# Reading a nanobody interface with an ArsR/SmtB repressor, one replacement at a time

A phenylalanine on one of the target's helices was the most distinctive residue of this site, with the starting nanobody (VHH) gathering framework and loop side chains around its ring. The target was a Clostridium metalloregulator, an ArsR/SmtB family transcription factor, or possibly one domain of it. Nothing here was made or assayed, so all structures and binding effects are predictions.

Target sequence: MKALSDETRVRILNLLMQSELCVGEMEYLLNINQSNASRHLSTLKNASLITYEKNAQWIFYSINKDILEKHPFIRILIDSELTKLDLYIKDREMLQEYKSSGKSCSDLKECN

Starting nanobody: EVQLVESGGGLVQAGGSLRLSCVASGITISNSLLAWYRQPPGNERDWVATITSDGILYADSVKGRFTVSRDNAKNTLYLQMNSLEPEDTATYYCWDLWENIWGQGTLVTVSS

The two are predicted to dock like this:
Amino acid sequence: MKALSDETRVRILNLLMQSELCVGEMEYLLNINQSNASRHLSTLKNASLITYEKNAQWIFYSINKDILEKHPFIRILIDSELTKLDLYIKDREMLQEYKSSGKSCSDLKECN
Amino acid sequence: EVQLVESGGGLVQAGGSLRLSCVASGITISNSLLAWYRQPPGNERDWVATITSDGILYADSVKGRFTVSRDNAKNTLYLQMNSLEPEDTATYYCWDLWENIWGQGTLVTVSS
């Protein structure tokens, strides 16, 4: 399986280009379980495409802007893959609605 | 144990052609995201081209002159460089995104 051709990893990158998110938020927004999300995040971190930060009890993931500047084709490739997925518009709309709701990682933990 | 080895560099007159090779070991190139970069003397590495699932992305400076291909049986990525110009003088590198591994590079010198 090609790394950036994996639908779930491209969807994760799409969301993280818009906002920092914890794993629970990605599970919610993408309707995937924790182990699935964690595997993809591990792969993306190993490739240095994302970074993370601890804030209180939560780990927040974000896009690694330095790597996108050093390897400009990555942004082009992500944008190209996203235009082929019907879901990318829906994923961004779900993210916007979620951000408007005022919910946070602590609100979602009870749904795990 | 993952290694990338570039070859095919040399001295060529402007307007000439060269074909570079990147032989991979420890990975299968059909499952990898490989890219060509170049580093002109005294400058930073610049992206040249990447093969994707849908085709090949090229930097604007090389479009129409350079062509990427691969031979899965030989586990080798190629860069065909035509209509070479002195500005193409650089050390050319192969890079694997997921392993974050570079080859040692092959020098291309284009004389006027």

Numbering runs sequentially along each chain and follows no antibody scheme. Each mutant was built on the best design so far, the incumbent, and compared with it.

## 1. Gly55Ile

The binder's Gly55, in CDR2, had no lasting contact with the target. Introduced into this binder, Gly55Ile was a large predicted improvement for binding, and the mutant became the incumbent.

Isoleucine settled against the target's Leu77, Glu81 and Leu85, probably covering greasy surface that glycine had left open. Elsewhere, the binder's Ser53 gained a hydrogen bond to the target's Asp6, its Asp54 came near the like-charged Glu7, and its Ala35 left Phe73.

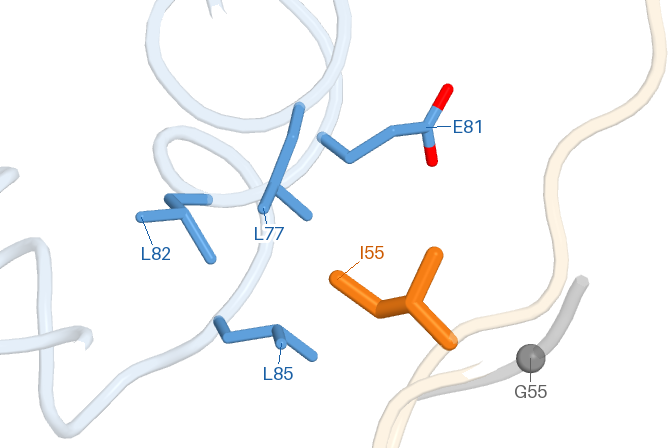
Gly55Ile by the target's Leu77, Glu81, Leu82 and Leu85, with the old binder laid onto the new pose, the old residue gray, the new one orange and target residues blue. Each close-up shows one of several predicted models, with close polar atoms joined by dashes; the text follows the consensus of the predictions, so the two can differ.

## 2. Leu97Asn

Leu97, in the binder's CDR3, rested against the target's Leu49. In comparison to the incumbent, the binder carrying Leu97Asn showed a large loss of predicted affinity.

The mutant could not be placed reliably on the target, so there were no new contacts to read. A plausible cause was that asparagine put a polar amide, which needs hydrogen-bond partners, into hydrophobic surroundings.

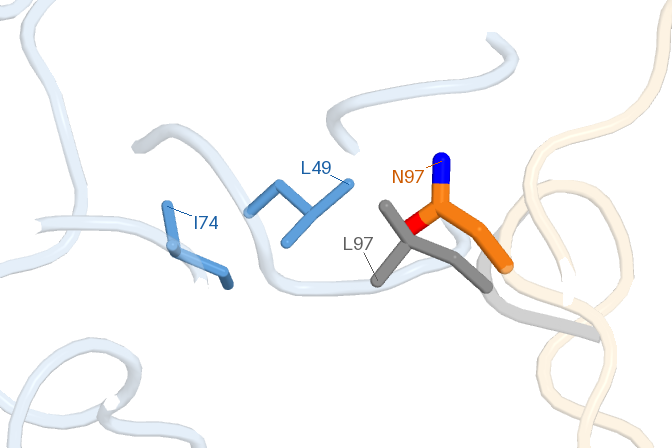
Leu97Asn laid onto the earlier design's pose, by the target's Leu49 and Ile74.

## 3. Trp95Tyr

The binder's Trp95, in CDR3, lay against the target's His71 and Phe73. With Trp95Tyr, the predicted result was an improvement on the incumbent, and the replacement was carried forward.

Tyrosine gave up Phe73 but stayed against His71 and added a hydrogen bond to it. The binder's Leu97 now also reached His71, Phe73 and Ile74. The smaller ring may have both supplied a polar partner and made room for that leucine.

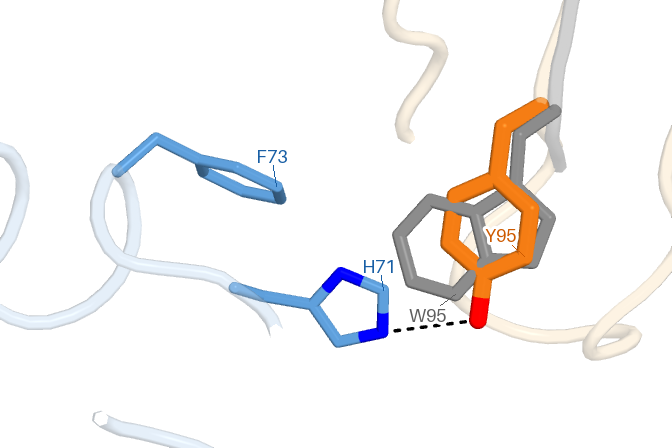
Trp95Tyr by the target's His71 and Phe73.

## 4. Ser53Glu

Ser53, in the binder's CDR2, hydrogen-bonded to the target's Asp6 through both backbone and side chain. In this binder, Ser53Glu was a predicted setback for binding.

The backbone bond survived, but the side-chain bond gave way to a carboxylate sitting near that of Asp6. Repulsion between the negative charges was the likely cost.

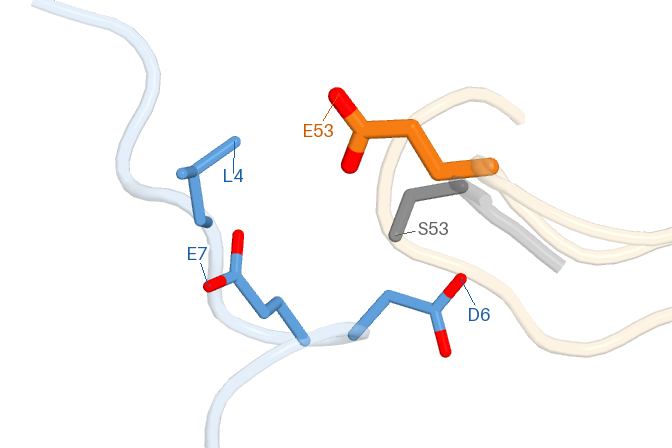
Ser53Glu by the target's Leu4, Asp6 and Glu7.

## 5. Trp98Ile

In the incumbent, CDR3's Trp98 hydrogen-bonded to the target's Asp6 and nestled among Asp6, Arg9, Val10, Leu13, Leu44 and Leu49. Against that design, the binder carrying Trp98Ile showed a steep drop in predicted affinity.

Isoleucine only grazed the target's Arg9, Thr43, Leu44, Ala47 and Leu49. The binder's Leu33 also lost Phe73, and its Trp47 lost Ile76. A short, branched side chain apparently could not fill this pocket, however hydrophobic it was.

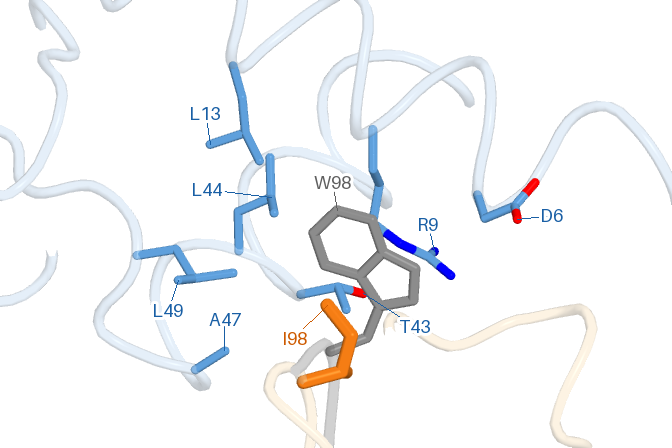
Trp98Ile by the target's Asp6, Arg9, Leu13, Leu44 and Leu49.

## 6. Thr50Phe

The binder's Thr50, in CDR2, sat against the target's Phe73. For Thr50Phe, the prediction was a large regression from the incumbent.

The new ring touched both Phe73 and Leu77. The binder's Ala35 regained Phe73 and its Tyr37 bonded to the backbone of Lys70, while its Asp54 lost a hydrogen bond to the target's Tyr88. These contacts did not explain so large a loss, though the added bulk may have disturbed how the binder sat.

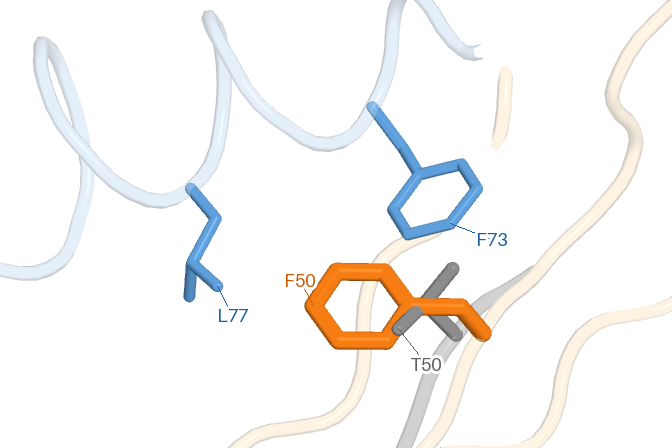
Thr50Phe by the target's Phe73 and Leu77.

## 7. Leu97Phe

By now the binder's Leu97 was tucked among the target's Leu49, His71, Phe73 and Ile74. Placed in this binder, Leu97Phe was a major setback for predicted binding.

Phenylalanine kept only His71 and Phe73. The binder's Leu33 and Tyr37 both came off Phe73, and its Trp47 came off Ile76. The rigid ring probably fitted the recess badly and propped the neighboring surfaces apart.

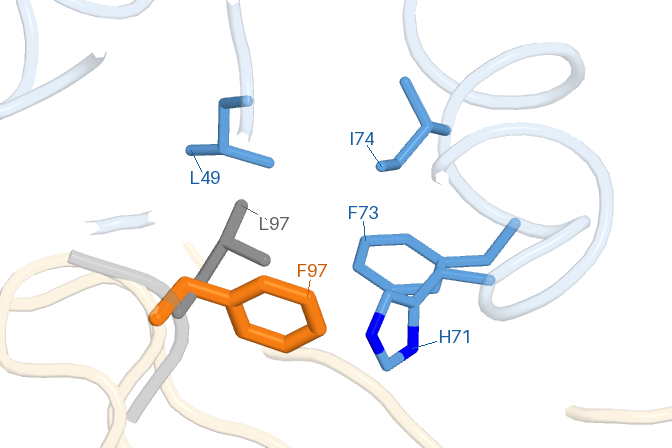
Leu97Phe by the target's Leu49, His71, Phe73 and Ile74.

## 8. Leu97Lys

This replacement changed the same binder leucine, lodged among the target's Leu49, His71, Phe73 and Ile74. Relative to the incumbent, the Leu97Lys mutant showed a large loss of expected affinity.

No trustworthy binding arrangement emerged. Lysine has a hydrocarbon stem, but burying its charged tip in a mostly nonpolar recess would likely be expensive.

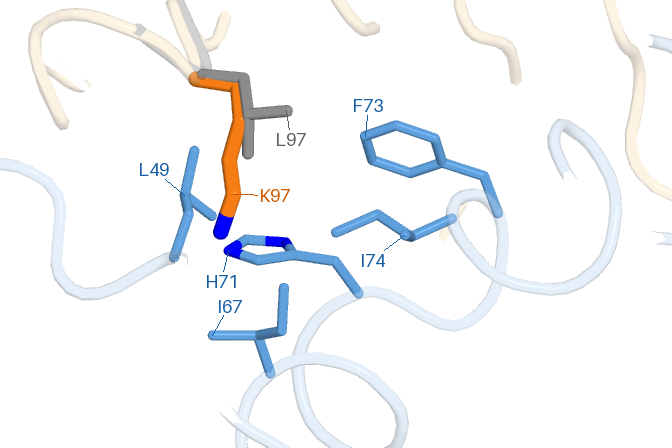
Leu97Lys laid onto the earlier design's pose, by the target's Leu49, Ile67, His71, Phe73 and Ile74.

## 9. Trp98Phe

The binder's Trp98 still occupied the target pocket of Asp6, Arg9, Val10, Leu13, Leu44 and Leu49, with a hydrogen bond to Asp6. Trp98Phe came out as a predicted improvement on the incumbent and took its place.

Phenylalanine lost the hydrogen bond but lay against all the same residues, and the binder's Asn31 gained a backbone-to-backbone bond with Asp6. Read alongside Trp98Ile, this suggested that a broad aromatic face mattered more than the indole's hydrogen bond. The smaller ring may also have let CDR1 approach more closely.

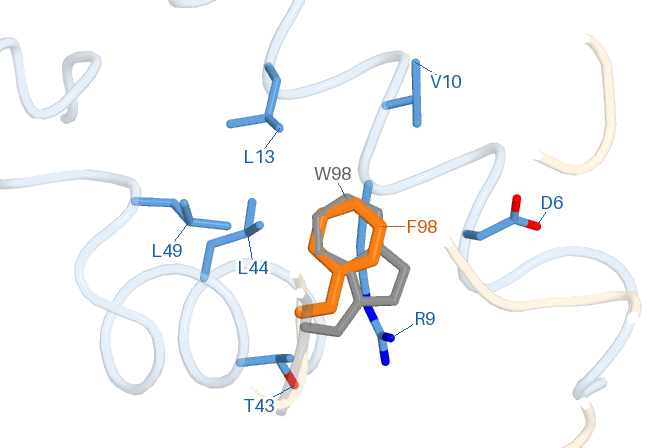
Trp98Phe by the target's Asp6, Arg9, Val10, Leu13, Leu44 and Leu49.

## 10. Leu97Phe alongside Phe98

With Phe98 next door, the binder's Leu97 still touched the target's Leu49, His71, Phe73 and Ile74. Introduced into this background, Leu97Phe was a large predicted setback for binding.

The ring held Leu49, His71 and Phe73 but missed Ile74. Although the binder's Ile55 picked up Leu82, its Leu33 and Tyr37 again lost Phe73 and its Trp47 again lost Ile76. A smaller neighbor apparently had not made room for a ring here.

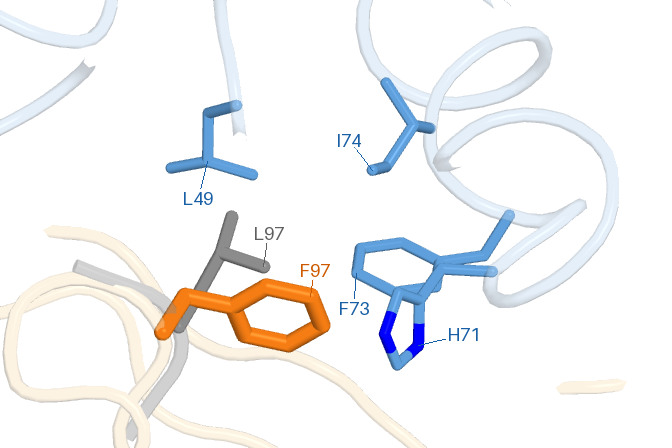
Leu97Phe by the target's Leu49, His71, Phe73 and Ile74.

## 11. Leu97Trp

The incumbent's Leu97 remained in the target recess between Leu49, His71, Phe73 and Ile74. By comparison, the binder carrying Leu97Trp showed far weaker predicted affinity.

Its position on the target was too uncertain to interpret. As with phenylalanine, the simplest inference was that the side chain was too bulky for the space.

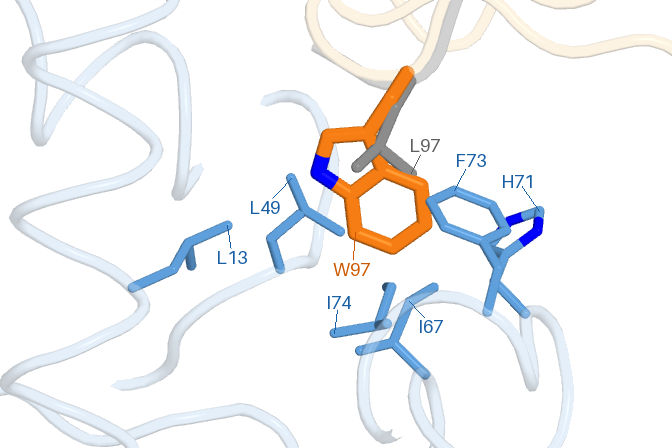
Leu97Trp laid onto the earlier design's pose, by the target's Leu13, Leu49, His71, Phe73 and Ile74.

## 12. Ser53Gly

The binder's Ser53 still made backbone and side-chain hydrogen bonds to the target's Asp6. For Ser53Gly, the prediction was essentially no change from the incumbent, which stayed in place.

Glycine made no persistent contact. The binder's Asp54 lost its bond to Tyr88 but also moved away from the like-charged Glu7. Its Tyr37 bonded to the backbone of Lys70, its Trp47 reached Pro72 and its Thr52 reached Leu77. The serine's bonds seemed dispensable or readily offset, which supported charge as the trouble with Ser53Glu.

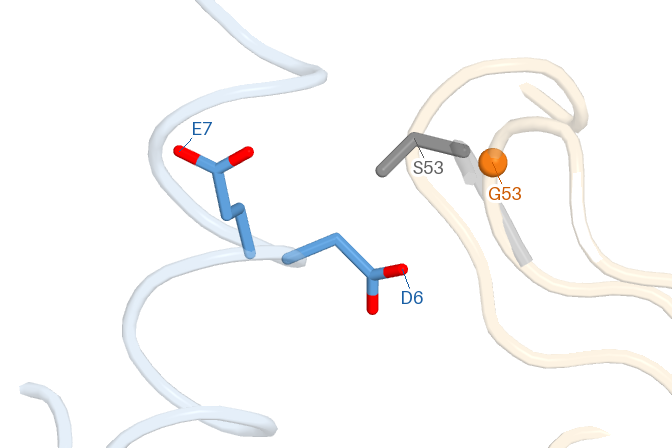
Ser53Gly by the target's Asp6 and Glu7.

## 13. Thr28Leu

Thr28, in the binder's CDR1, just brushed the target's Lys2. In this binder, Thr28Leu was a roughly neutral change for predicted binding, and it was not kept.

Leucine found no stable partner, and the binder's Phe98 lost touch with Val10. The position probably lay too far out on the rim for a hydrophobic side chain to bury anything.

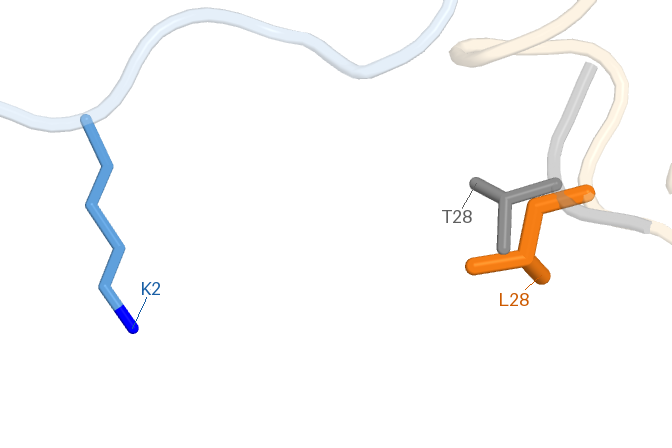
Thr28Leu by the target's Lys2.

## 14. Phe98Met

The binder's Phe98 lay among the target's Asp6, Arg9, Val10, Leu13, Leu44 and Leu49. Compared with the incumbent, the Phe98Met mutant showed a large loss of computed affinity.

Methionine retained only Arg9 and Leu44, though the binder's Thr52 gained Leu77. Like isoleucine, this slim, flexible chain seemed unable to cover the pocket as a ring did.

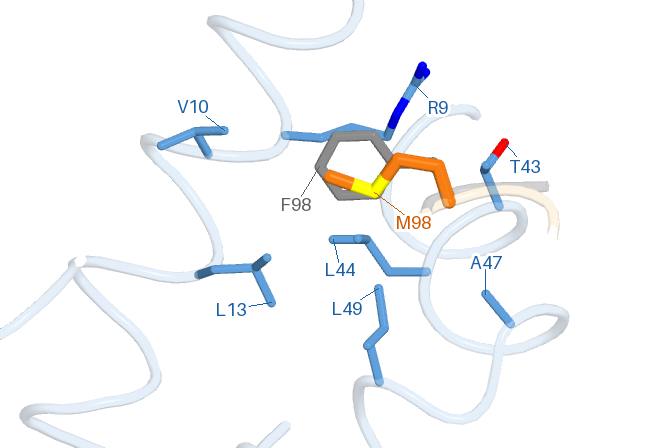
Phe98Met by the target's Arg9, Val10, Leu13, Leu44 and Leu49.

## 15. Thr50Tyr

The binder's Thr50 still rested on the target's Phe73. Thr50Tyr came out as a large predicted regression from the incumbent.

The mutant had no dependable modelled complex. Together with Thr50Phe, it suggested that there was little room for an aromatic ring at this spot.

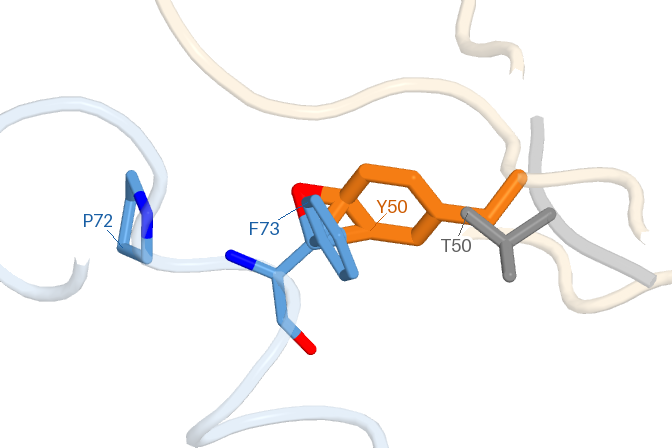
Thr50Tyr by the target's Pro72 and Phe73.

## 16. Leu97Glu

The replaced binder residue was again Leu97, in contact with the target's Leu49, His71, Phe73 and Ile74. Put into this binder, Leu97Glu was a severe setback for predicted binding.

Where the mutant would sit remained unclear. With asparagine, lysine and glutamate all faring badly, the recess appeared to disfavor polar groups whatever their charge.

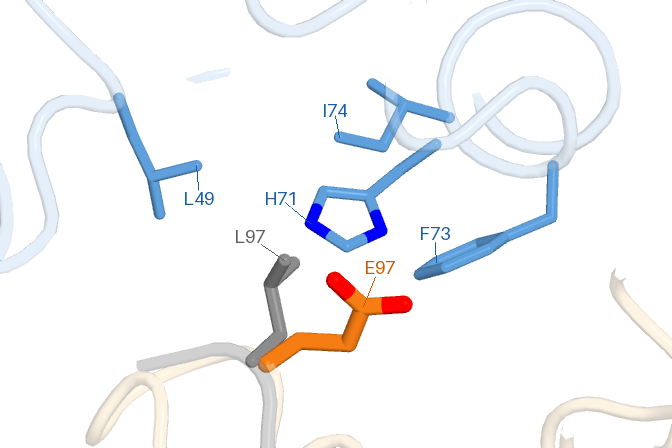
Leu97Glu laid onto the earlier design's pose, by the target's Leu49, His71, Phe73 and Ile74.

## 17. Leu33Tyr

Leu33, in the binder's CDR1, leaned on the target's Phe73. In comparison to the incumbent, the binder carrying Leu33Tyr showed a large fall in predicted affinity.

Tyrosine left Phe73 for Asp6, Val10 and Leu77, and the binder's Asn31 and Ser53 lost all their hydrogen bonds to Asp6. Its Tyr37 gained a bond to the backbone of Lys70 and its Trp47 gained Pro72. The longer side chain probably gave up a good fit on Phe73 while crowding the loops away from Asp6.

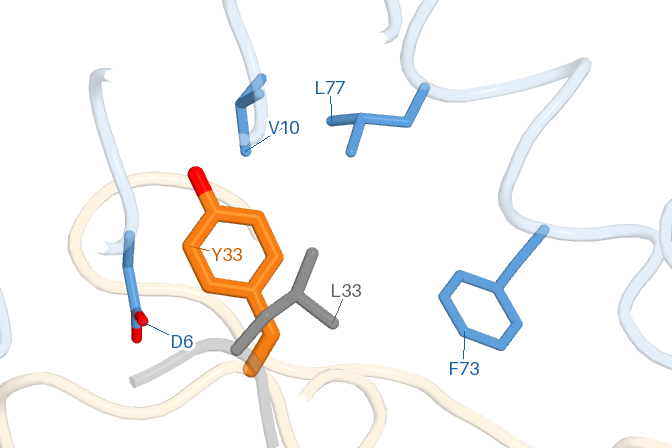
Leu33Tyr by the target's Asp6, Val10, Phe73 and Leu77.

## The resulting design and what the target wanted

The best design overall was mutant 9, carrying Gly55Ile, Trp95Tyr and Trp98Phe. Its predicted binding was far better than that of the starting nanobody, and its interface was modelled with confidence.

Final nanobody: EVQLVESGGGLVQAGGSLRLSCVASGITISNSLLAWYRQPPGNERDWVATITSDIILYADSVKGRFTVSRDNAKNTLYLQMNSLEPEDTATYYCYDLFENIWGQGTLVTVSS

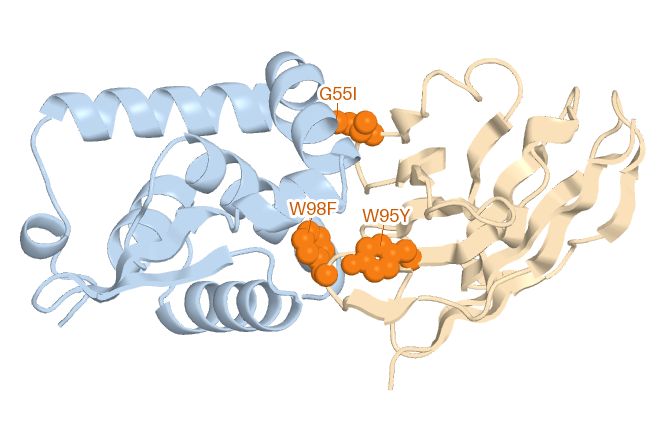
The whole final complex, with the target pale blue, the binder pale orange and the side chains that differ from the start as orange spheres.

The predictions favored a close hydrophobic fit around the target's Phe73, made by the binder's Leu33, Tyr37, Trp47, Thr50 and Leu97. In CDR3 they favored tyrosine at 95 to hydrogen-bond with His71, leucine at 97 for the recess by Leu49 and Ile74, and an aromatic ring at 98, preferably phenylalanine, for the pocket by Arg9, Val10, Leu13 and Leu44. In CDR2 they favored a hydrophobic side chain such as isoleucine at 55, covering the target's Leu77 and Leu85.

Binder position 53 tolerated serine or glycine, and leucine at 28 added nothing. The choices to avoid, by these predictions, were aromatic rings at 33, 50 or 97, polar or charged side chains at 97, nonaromatic ones at 98, and a negative charge at 53 facing the target's Asp6.